# Minibinder interface with a Microgenomates HIT domain protein

The target was a HIT domain-containing protein from the Microgenomates group, and the chain used may represent a single domain of it.

Target sequence: MPKCIFCSIVQGEEPAQIVYEDPQSLAFLDKYPQSRGHLQLIPKKHYPRIYEIPEMGAFFTVAGRVIRAIIPVLGADHVTIATFGRQVTHAHLWIVPQYDREGEIKEGFGRKTTREEQKELVRALRVALKGV

The site spanned two target helices, one bearing R65, R68 and A69 through V73, the other running from E120 to K130 and leading into G131 and V132.

Starting binder, 94 residues: GLSEEELDRLIEAALRELEKIFKIYEKKGRPPTEEEKERIKEQLRKNLRGYGEDEDVEFVIEVAMKLFSYATSRIGGSYPPASADALPPSLIRN

Computed backbone of the complex, before any changes:
């Protein structure tokens, strides 16, 4: 059985800054964010790619609720969403807040967040997403 | 700082108060003015006194008011005007 890092996060075996959770999905801060507040939204069940989620519409409904809550809290201009699958084969949606129109989103590493940056951000996001 | 349970209680109390107020503005068919938002914040401060230290209460109020302002800005119309056909009708209700 292959070890999936996102399954390990769901099971509590890998640390992550979880900011949203419901029975089917989980959102956590990217450790190497492309922007302030870059989240990963994943199904709790392991599907290799986002288009293999049986209730894909419901998954994106959750994404929309998350995005609408974080925009005002973060002061984001808009949000870029993207999905990838080469590095981690567990369906995931990048939710990347944008603060100017010249930024580019690329698969790969952003800059690691300091502990202090994460602490205040996690606190704000958990407040924002409590009612989602 | 607050424990996770204390923080959750504070957040839930703030959101319950703002939900009641949201329904008032929903009936009015317009968003609150900036002056009304300041009064709402003062009411929250009063009602949330004792849930934690003033800094924690203020933090939760500031975040909750950003959510409230965003949600109420949609009252009485579509999303901020950009294009007449930009959004599906189902998003207008939310």
């Amino acid at each position: 059985m292959p070890k999936c890092i996102f399954c390990s996060i769901v099971q509590g075996e890998e640390p992550a800054q979880i900011v949203y959770e419901d029975p089917q999905s989980l959102a956590f801060l990217d450790k190497y964010p492309q922007s302030r507040g870059h989240l990963q939204l994943i199904p709790k069940k392991h599907y290799p790619r986002i288009y293999e989620i049986p209730e894909m519409g419901a998954f994106f409904t959750v994404a929309g609720r998350v995005i609408r809550a974080i925009i005002p809290v973060l002061g984001a201009d808009h949000v870029t969403i993207a999905t990838f699958g080469r590095q981690v084969t567990h369906a995931h949606l990048w939710i990347v807040p944008q603060y100017d129109r010249e930024g580019e989103i690329k698969e790969g590493f952003g800059r690691k967040t300091t502990r202090e940056e994460q602490k205040e951000l996690v606190r704000a996001l958990r407040v924002a997403l409590k009612g989602v | 700082g607050l424990s996770e349970e204390e923080l959750d209680r504070l957040i839930e109390a703030a959101l319950r108060e703002l939900e009641k107020i949201f329904k008032i503005y929903e009936k009015k068919g317009r968003p609150p003015t900036e002056e009304e938002k300041e009064r709402i914040k003062e009411q929250l401060r009063k009602n949330l006194r004792g849930y934690g230290e003033d800094e924690d209460v203020e933090f939760v109020i500031e975040v909750a008011m950003k959510l409230f302002s965003y949600a109420t800005s949609r009252i009485g119309g579509s999303y901020p005007p950009a294009s007449a056909d930009a959004l599906p009708p189902s998003l207008i209700r939310n």

Initially, binder helix 3 laid F59, V63, K66, L67 and Y70 across the site, while its D56 paired with target R123. Helix 1 contributed I11 and E12, plus salt bridges from E4 and D8 to target R126 and K130. All structures and outcomes here were computationally predicted, and none was tested experimentally. Each round applied one or more swaps to the running best, at first the starting binder.

## The binder's C-terminal loop

Round 1 tried S83F+A86V+P88F, at loop positions with no consistent hold on the target. The variant performed about level with the start in silico and was not kept. F83 settled against target R68 and V86 against R65 and R68, while F88 found no regular partner. Nonpolar groups can lie along an arginine's carbon stem, but these added contacts brought no net gain.

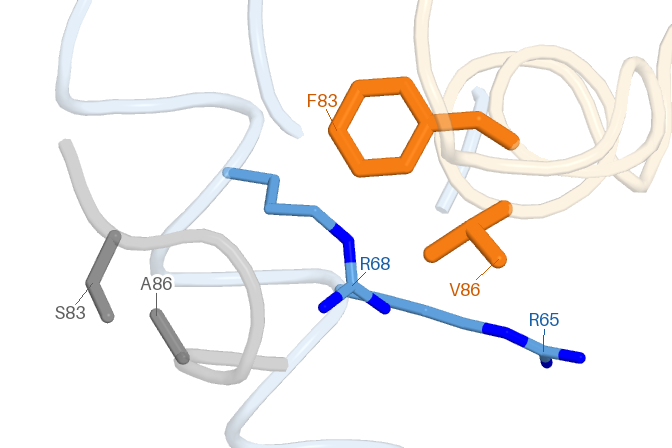
A86V and S83F near target R65 and R68, with the old binder overlaid on the new pose, old side chains gray, new ones orange and target residues blue. The close-ups each come from a single predicted structure, whose polar contacts are dashed; some don't hold up in repeat predictions, and the text doesn't count them.

In round 2, A86D alone put a negative charge on a loop residue that had no lasting contact. It underperformed the start in silico and was dropped. The complex could not be placed with confidence, so the contacts offered no explanation.

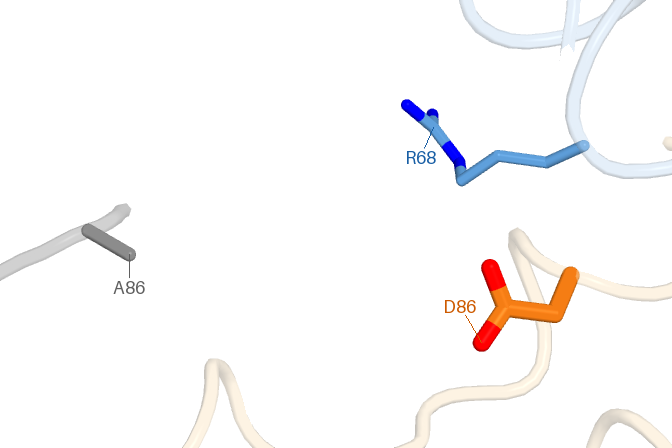
A86D near target R68, with the variant overlaid on the earlier pose.

Round 3 combined D85E+L87M, conservative swaps at two more loop positions free of the target. In silico the result was roughly a tie, and the start stayed in place. Neither new side chain engaged the target, which probably explains the indifference.

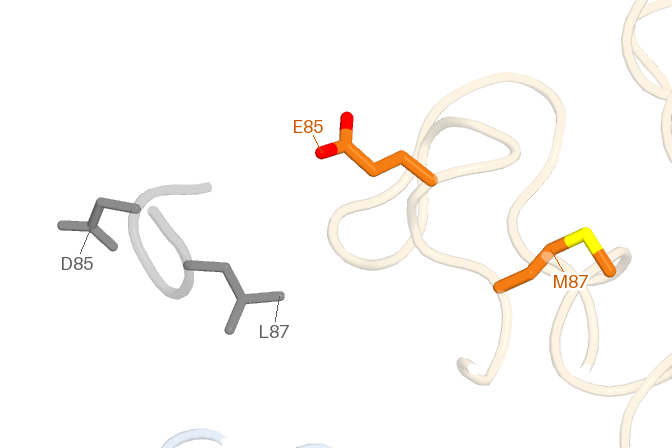
D85E and L87M, with the old binder overlaid on the new pose and no target residue near enough to draw.

## Helix 3 together with the loop

V60L+Y70L, in round 4, changed a valine that grazed target V127 and a tyrosine that rested on target P72. The pair underperformed in silico and was discarded, with no reliable binding mode predicted. Aromatic rings stack well on proline, so losing the tyrosine was a plausible cause, though the larger residue at 60 could also have contributed.

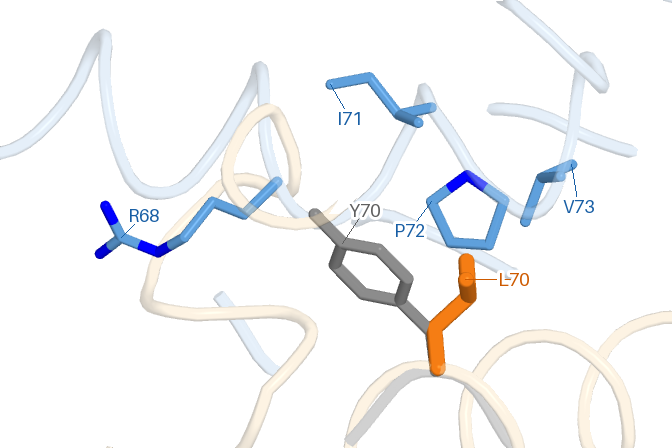
Y70L beside target R68, I71, P72 and V73, with the variant overlaid on the earlier pose.

Round 5 made A64L+A86D+L87V, one swap in helix 3 and two in the loop, none at a residue in steady contact. This combination outperformed the start in silico and became the running best. L64 now reached target V127, while D86 and V87 stayed unengaged. Extra hydrophobic cover on the valine was the likeliest benefit, particularly as A86D alone had done poorly, but A64L was never tested separately.

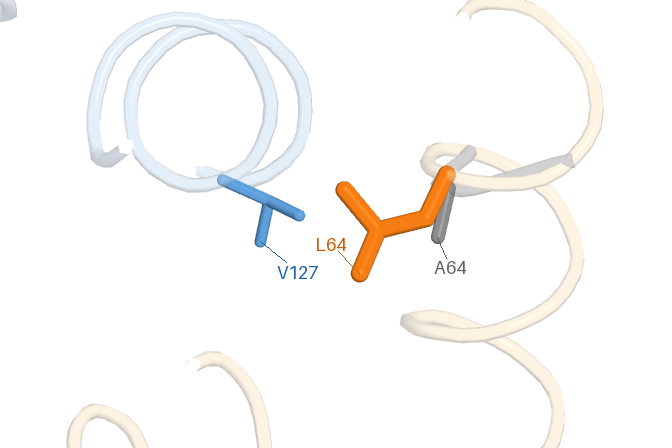
A64L beside target V127.

Round 6 introduced F59Q+D85Q+P89Y. Binder F59 had lain against target R123 and A124, D85 had brushed target R68, and P89 had no regular partner. The variant underperformed by a wide margin in silico and was set aside. Its placement was uncertain. Trading a buried-looking ring for a polar amide may have weakened the hydrophobic patch, although the loop swaps could not be excluded.

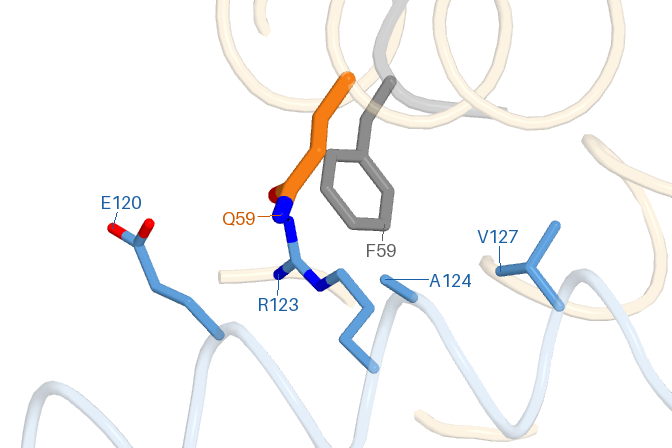
F59Q among target E120, R123, A124 and V127.

## The surface around target V127

Round 7 brought L7F+P88F. In helix 1, L7 had not held the target, and in the loop P88 only skimmed target R65. Outperforming the running best in silico, the pair was carried forward. F7 leaned on target R123 and V127, whereas F88 merely brushed G131. Binder F59 also gained contact with V127, and E12 packed and formed a salt bridge with target K130. The larger ring at 7 probably helped enclose the valine, though it shared the round with P88F.

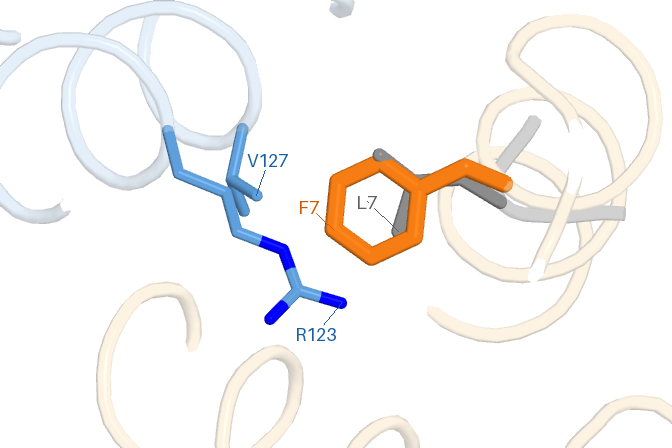
L7F beside target R123 and V127.

In round 8, V63A shortened the binder residue nestled among target V73, A124, V127 and A128. It underperformed in silico, and the valine was retained. A63 reached only V127, and binder V60 lost its own contact there. Removing two methyl groups likely left a gap where the target helices meet.

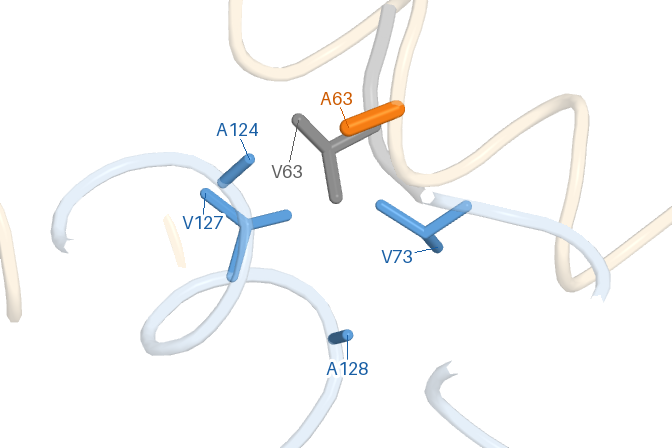
V63A among target V73, A124, V127 and A128.

E4A+V60K followed in round 9, replacing a glutamate paired with target R126 and a valine now packed against target V127. The design underperformed heavily in silico and was not adopted. No dependable pose emerged. The lost salt bridge, a lysine on a nonpolar patch near target R123, or both could have been responsible.

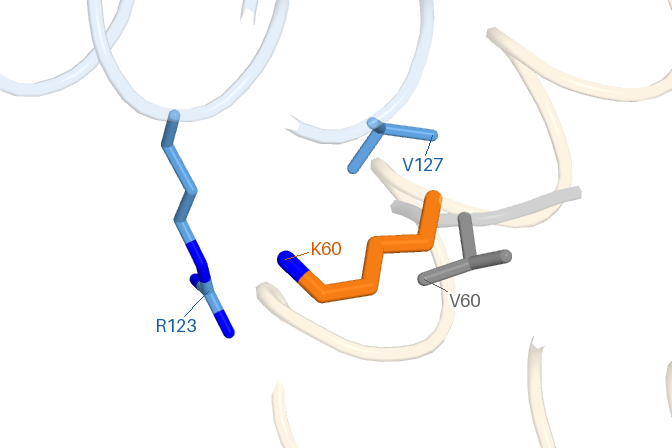
V60K near target R123 and V127, with the variant overlaid on the earlier pose.

Round 10 tested F59W alone, enlarging the ring that covered target R123, A124 and V127. Large underperformance in silico ruled it out, and the binder could no longer be positioned confidently. Tryptophan may have been too bulky for this spot. Together with the glutamine variant, this suggested a need for a nonpolar side chain about the size of phenylalanine.

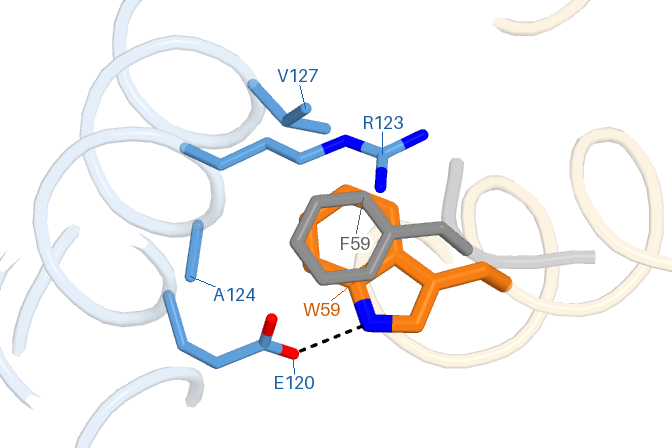
F59W among target E120, R123, A124 and V127.

## The surface from target R68 to V73

Round 11 paired Q43E+P80W, in helix 2 and the loop, where neither original residue held the target. The variant outperformed the running best in silico and took its place. W80 packed against target R68, while E43 made no steady contact. Binder S90 gained a hydrogen bond to the backbone of target K130, although L67 slipped off target V73 and A128. An indole offers arginine a broad face for cation–π interaction, making W80 the more likely contributor.

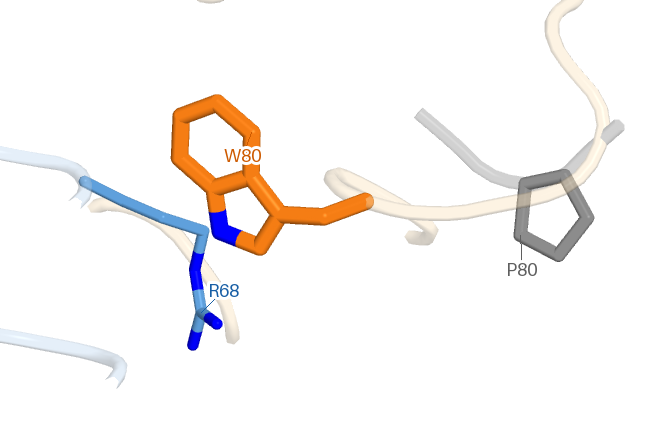
P80W beside target R68, with the old binder overlaid on the new pose.

K66Y+Y70H came in round 12. Binder K66 had lain along target V73, and Y70 against target I71 and P72. In silico the pair underperformed severely, so neither swap survived. With no trustworthy pose, the cause remained open: a rigid ring at 66 might have crowded the interface, or the smaller, more polar histidine might have covered the proline poorly.

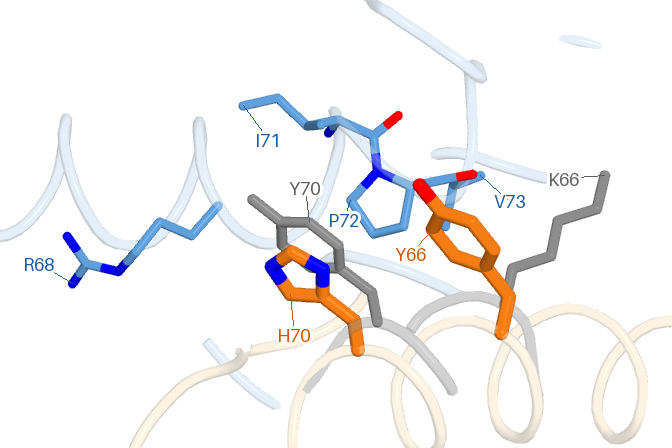
K66Y and Y70H near target R68, I71, P72 and V73, with the variant overlaid on the earlier pose.

Round 13 tried W80P+S83F+D85E, removing the tryptophan from target R68 and changing two loop residues without steady contacts. It underperformed in silico, and W80 stayed. P80 left R68 and F83 took over that contact. Binder L67 regained target V73 and A128, and D86 paired with target R65. However, L15 lost target K130, P89 lost R65, and the S90 hydrogen bond to K130 disappeared. A ring at 83 apparently could not substitute for W80, which supported the reading of round 11.

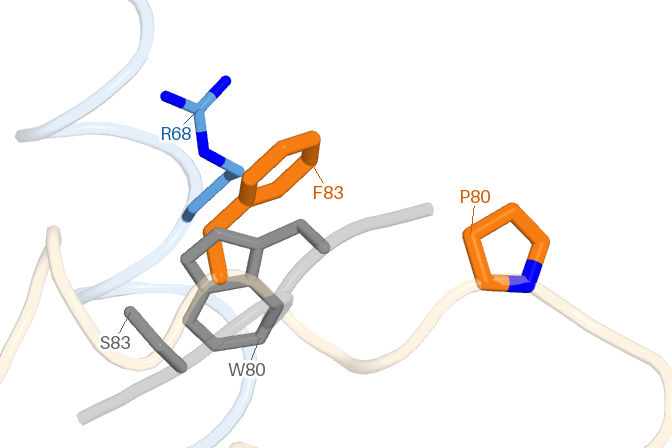
W80P and S83F near target R68, with the old binder overlaid on the new pose.

Round 14 made the single swap L67I, where the leucine had only glancing contact with target R68, A69, P72 and A128. Isoleucine outperformed leucine in silico, giving a new running best. I67 packed against target A69, V73 and A128. Binder L15 gained target G131, while F7 lost R123 and E12 lost its salt bridge to K130. Branching closer to the backbone seemed to fit this nonpolar hollow better at the same volume.

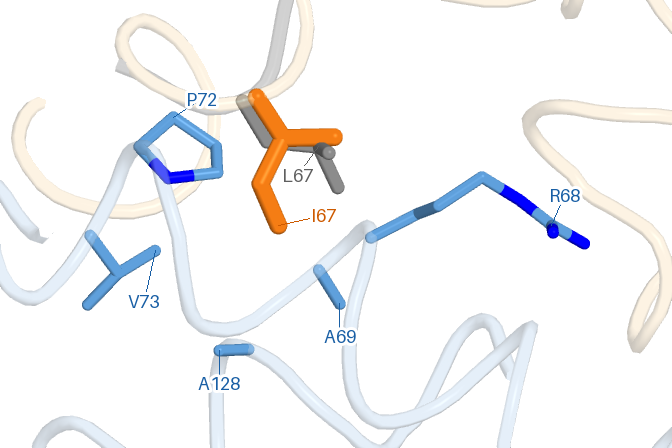
L67I among target R68, A69, P72, V73 and A128.

## Helix 3 across both target helices

In round 15, L64V+Y70A trimmed the binder residues covering target V127 on one side and I71 and P72 on the other. The result underperformed sharply in silico and was abandoned. No convincing pose was found, plausibly because packing was lost on both helices. As in the other variants lacking Y70, a second swap prevented assigning the blame.

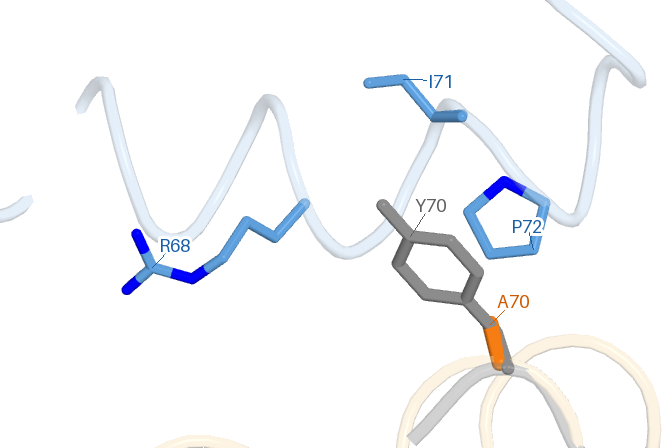
Y70A beside target R68, I71 and P72.

Round 16 used V63H+R93M. Binder V63 still sat among target V73, A124, V127 and A128, while R93 lay near the like charge of target R65. This variant greatly underperformed in silico and was not kept. H63 held the other contacts but lost A128, and M93 had no regular partner. Binder F7 recovered target R123 and E12 its salt bridge, but S90 lost a backbone-to-backbone hydrogen bond with target G131. A bulky polar ring in the valine's pocket probably outweighed any relief of charge repulsion.

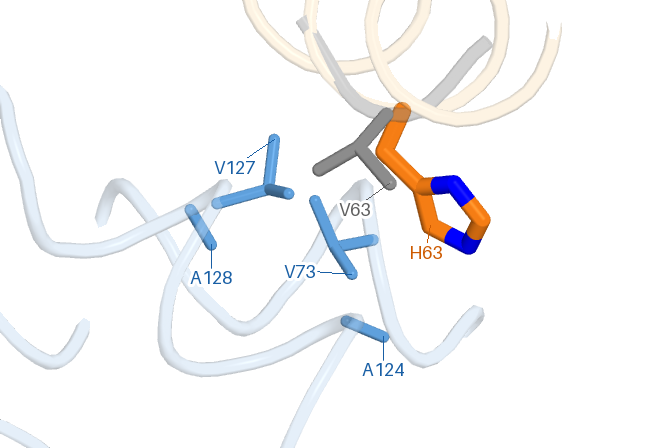
V63H among target V73, A124, V127 and A128.

I67Q, in round 17, placed an amide where isoleucine had packed against target A69, V73 and A128. It fell far behind in silico, underperforming the isoleucine design, which remained the running best. Q67 still touched V73 and A128 and made hydrogen bonds to the backbone of A69 and A128. Those bonds likely failed to repay the cost of stripping water from a polar group in a nonpolar hollow.

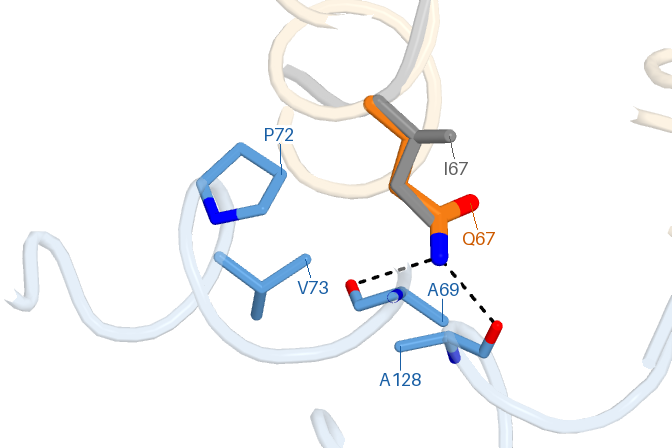
I67Q among target A69, P72, V73 and A128.

## What the target wants from a binder

The best design overall came from round 14 and carried L7F+Q43E+A64L+L67I+P80W+A86D+L87V+P88F. It far outperformed the start in silico, with a confidently predicted interface.

Final binder: GLSEEEFDRLIEAALRELEKIFKIYEKKGRPPTEEEKERIKEELRKNLRGYGEDEDVEFVIEVLMKIFSYATSRIGGSYWPASADDVFPSLIRN

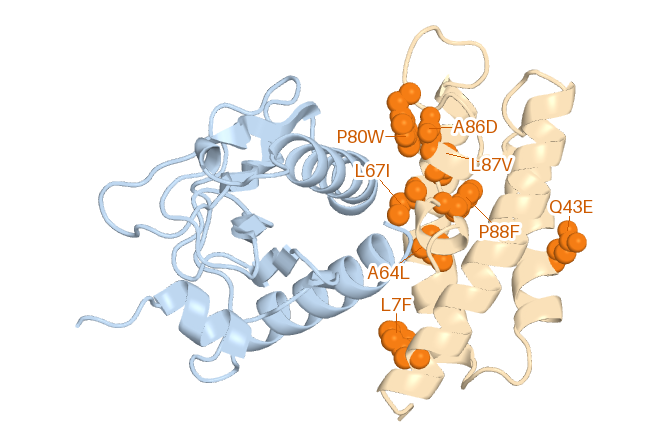
The final complex, with the target pale blue, the binder pale orange and side chains that differ from the start as orange spheres.

The predictions favored closely fitted hydrophobic side chains over target A69, V73, A124, V127 and A128. Single swaps gave the clearest evidence, supporting phenylalanine at binder position 59, valine at 63 and isoleucine at 67. Combined swaps suggested that F7, V60 and L64 belonged around target V127, with aromatic Y70 on target P72 and W80 on target R68. At the rim, the modelled binder paired D8 and D56 with target K130 and R123, while S90 bonded to the target backbone at K130 and G131.

The predictions disfavored polar or charged groups in the hydrophobic center, shrinking position 63 and enlarging position 59 to tryptophan, and every variant that replaced Y70 lost ground. Added loop contacts or buried hydrogen bonds did not by themselves improve predicted binding, which appeared to depend most on nonpolar side chains of the right size and shape.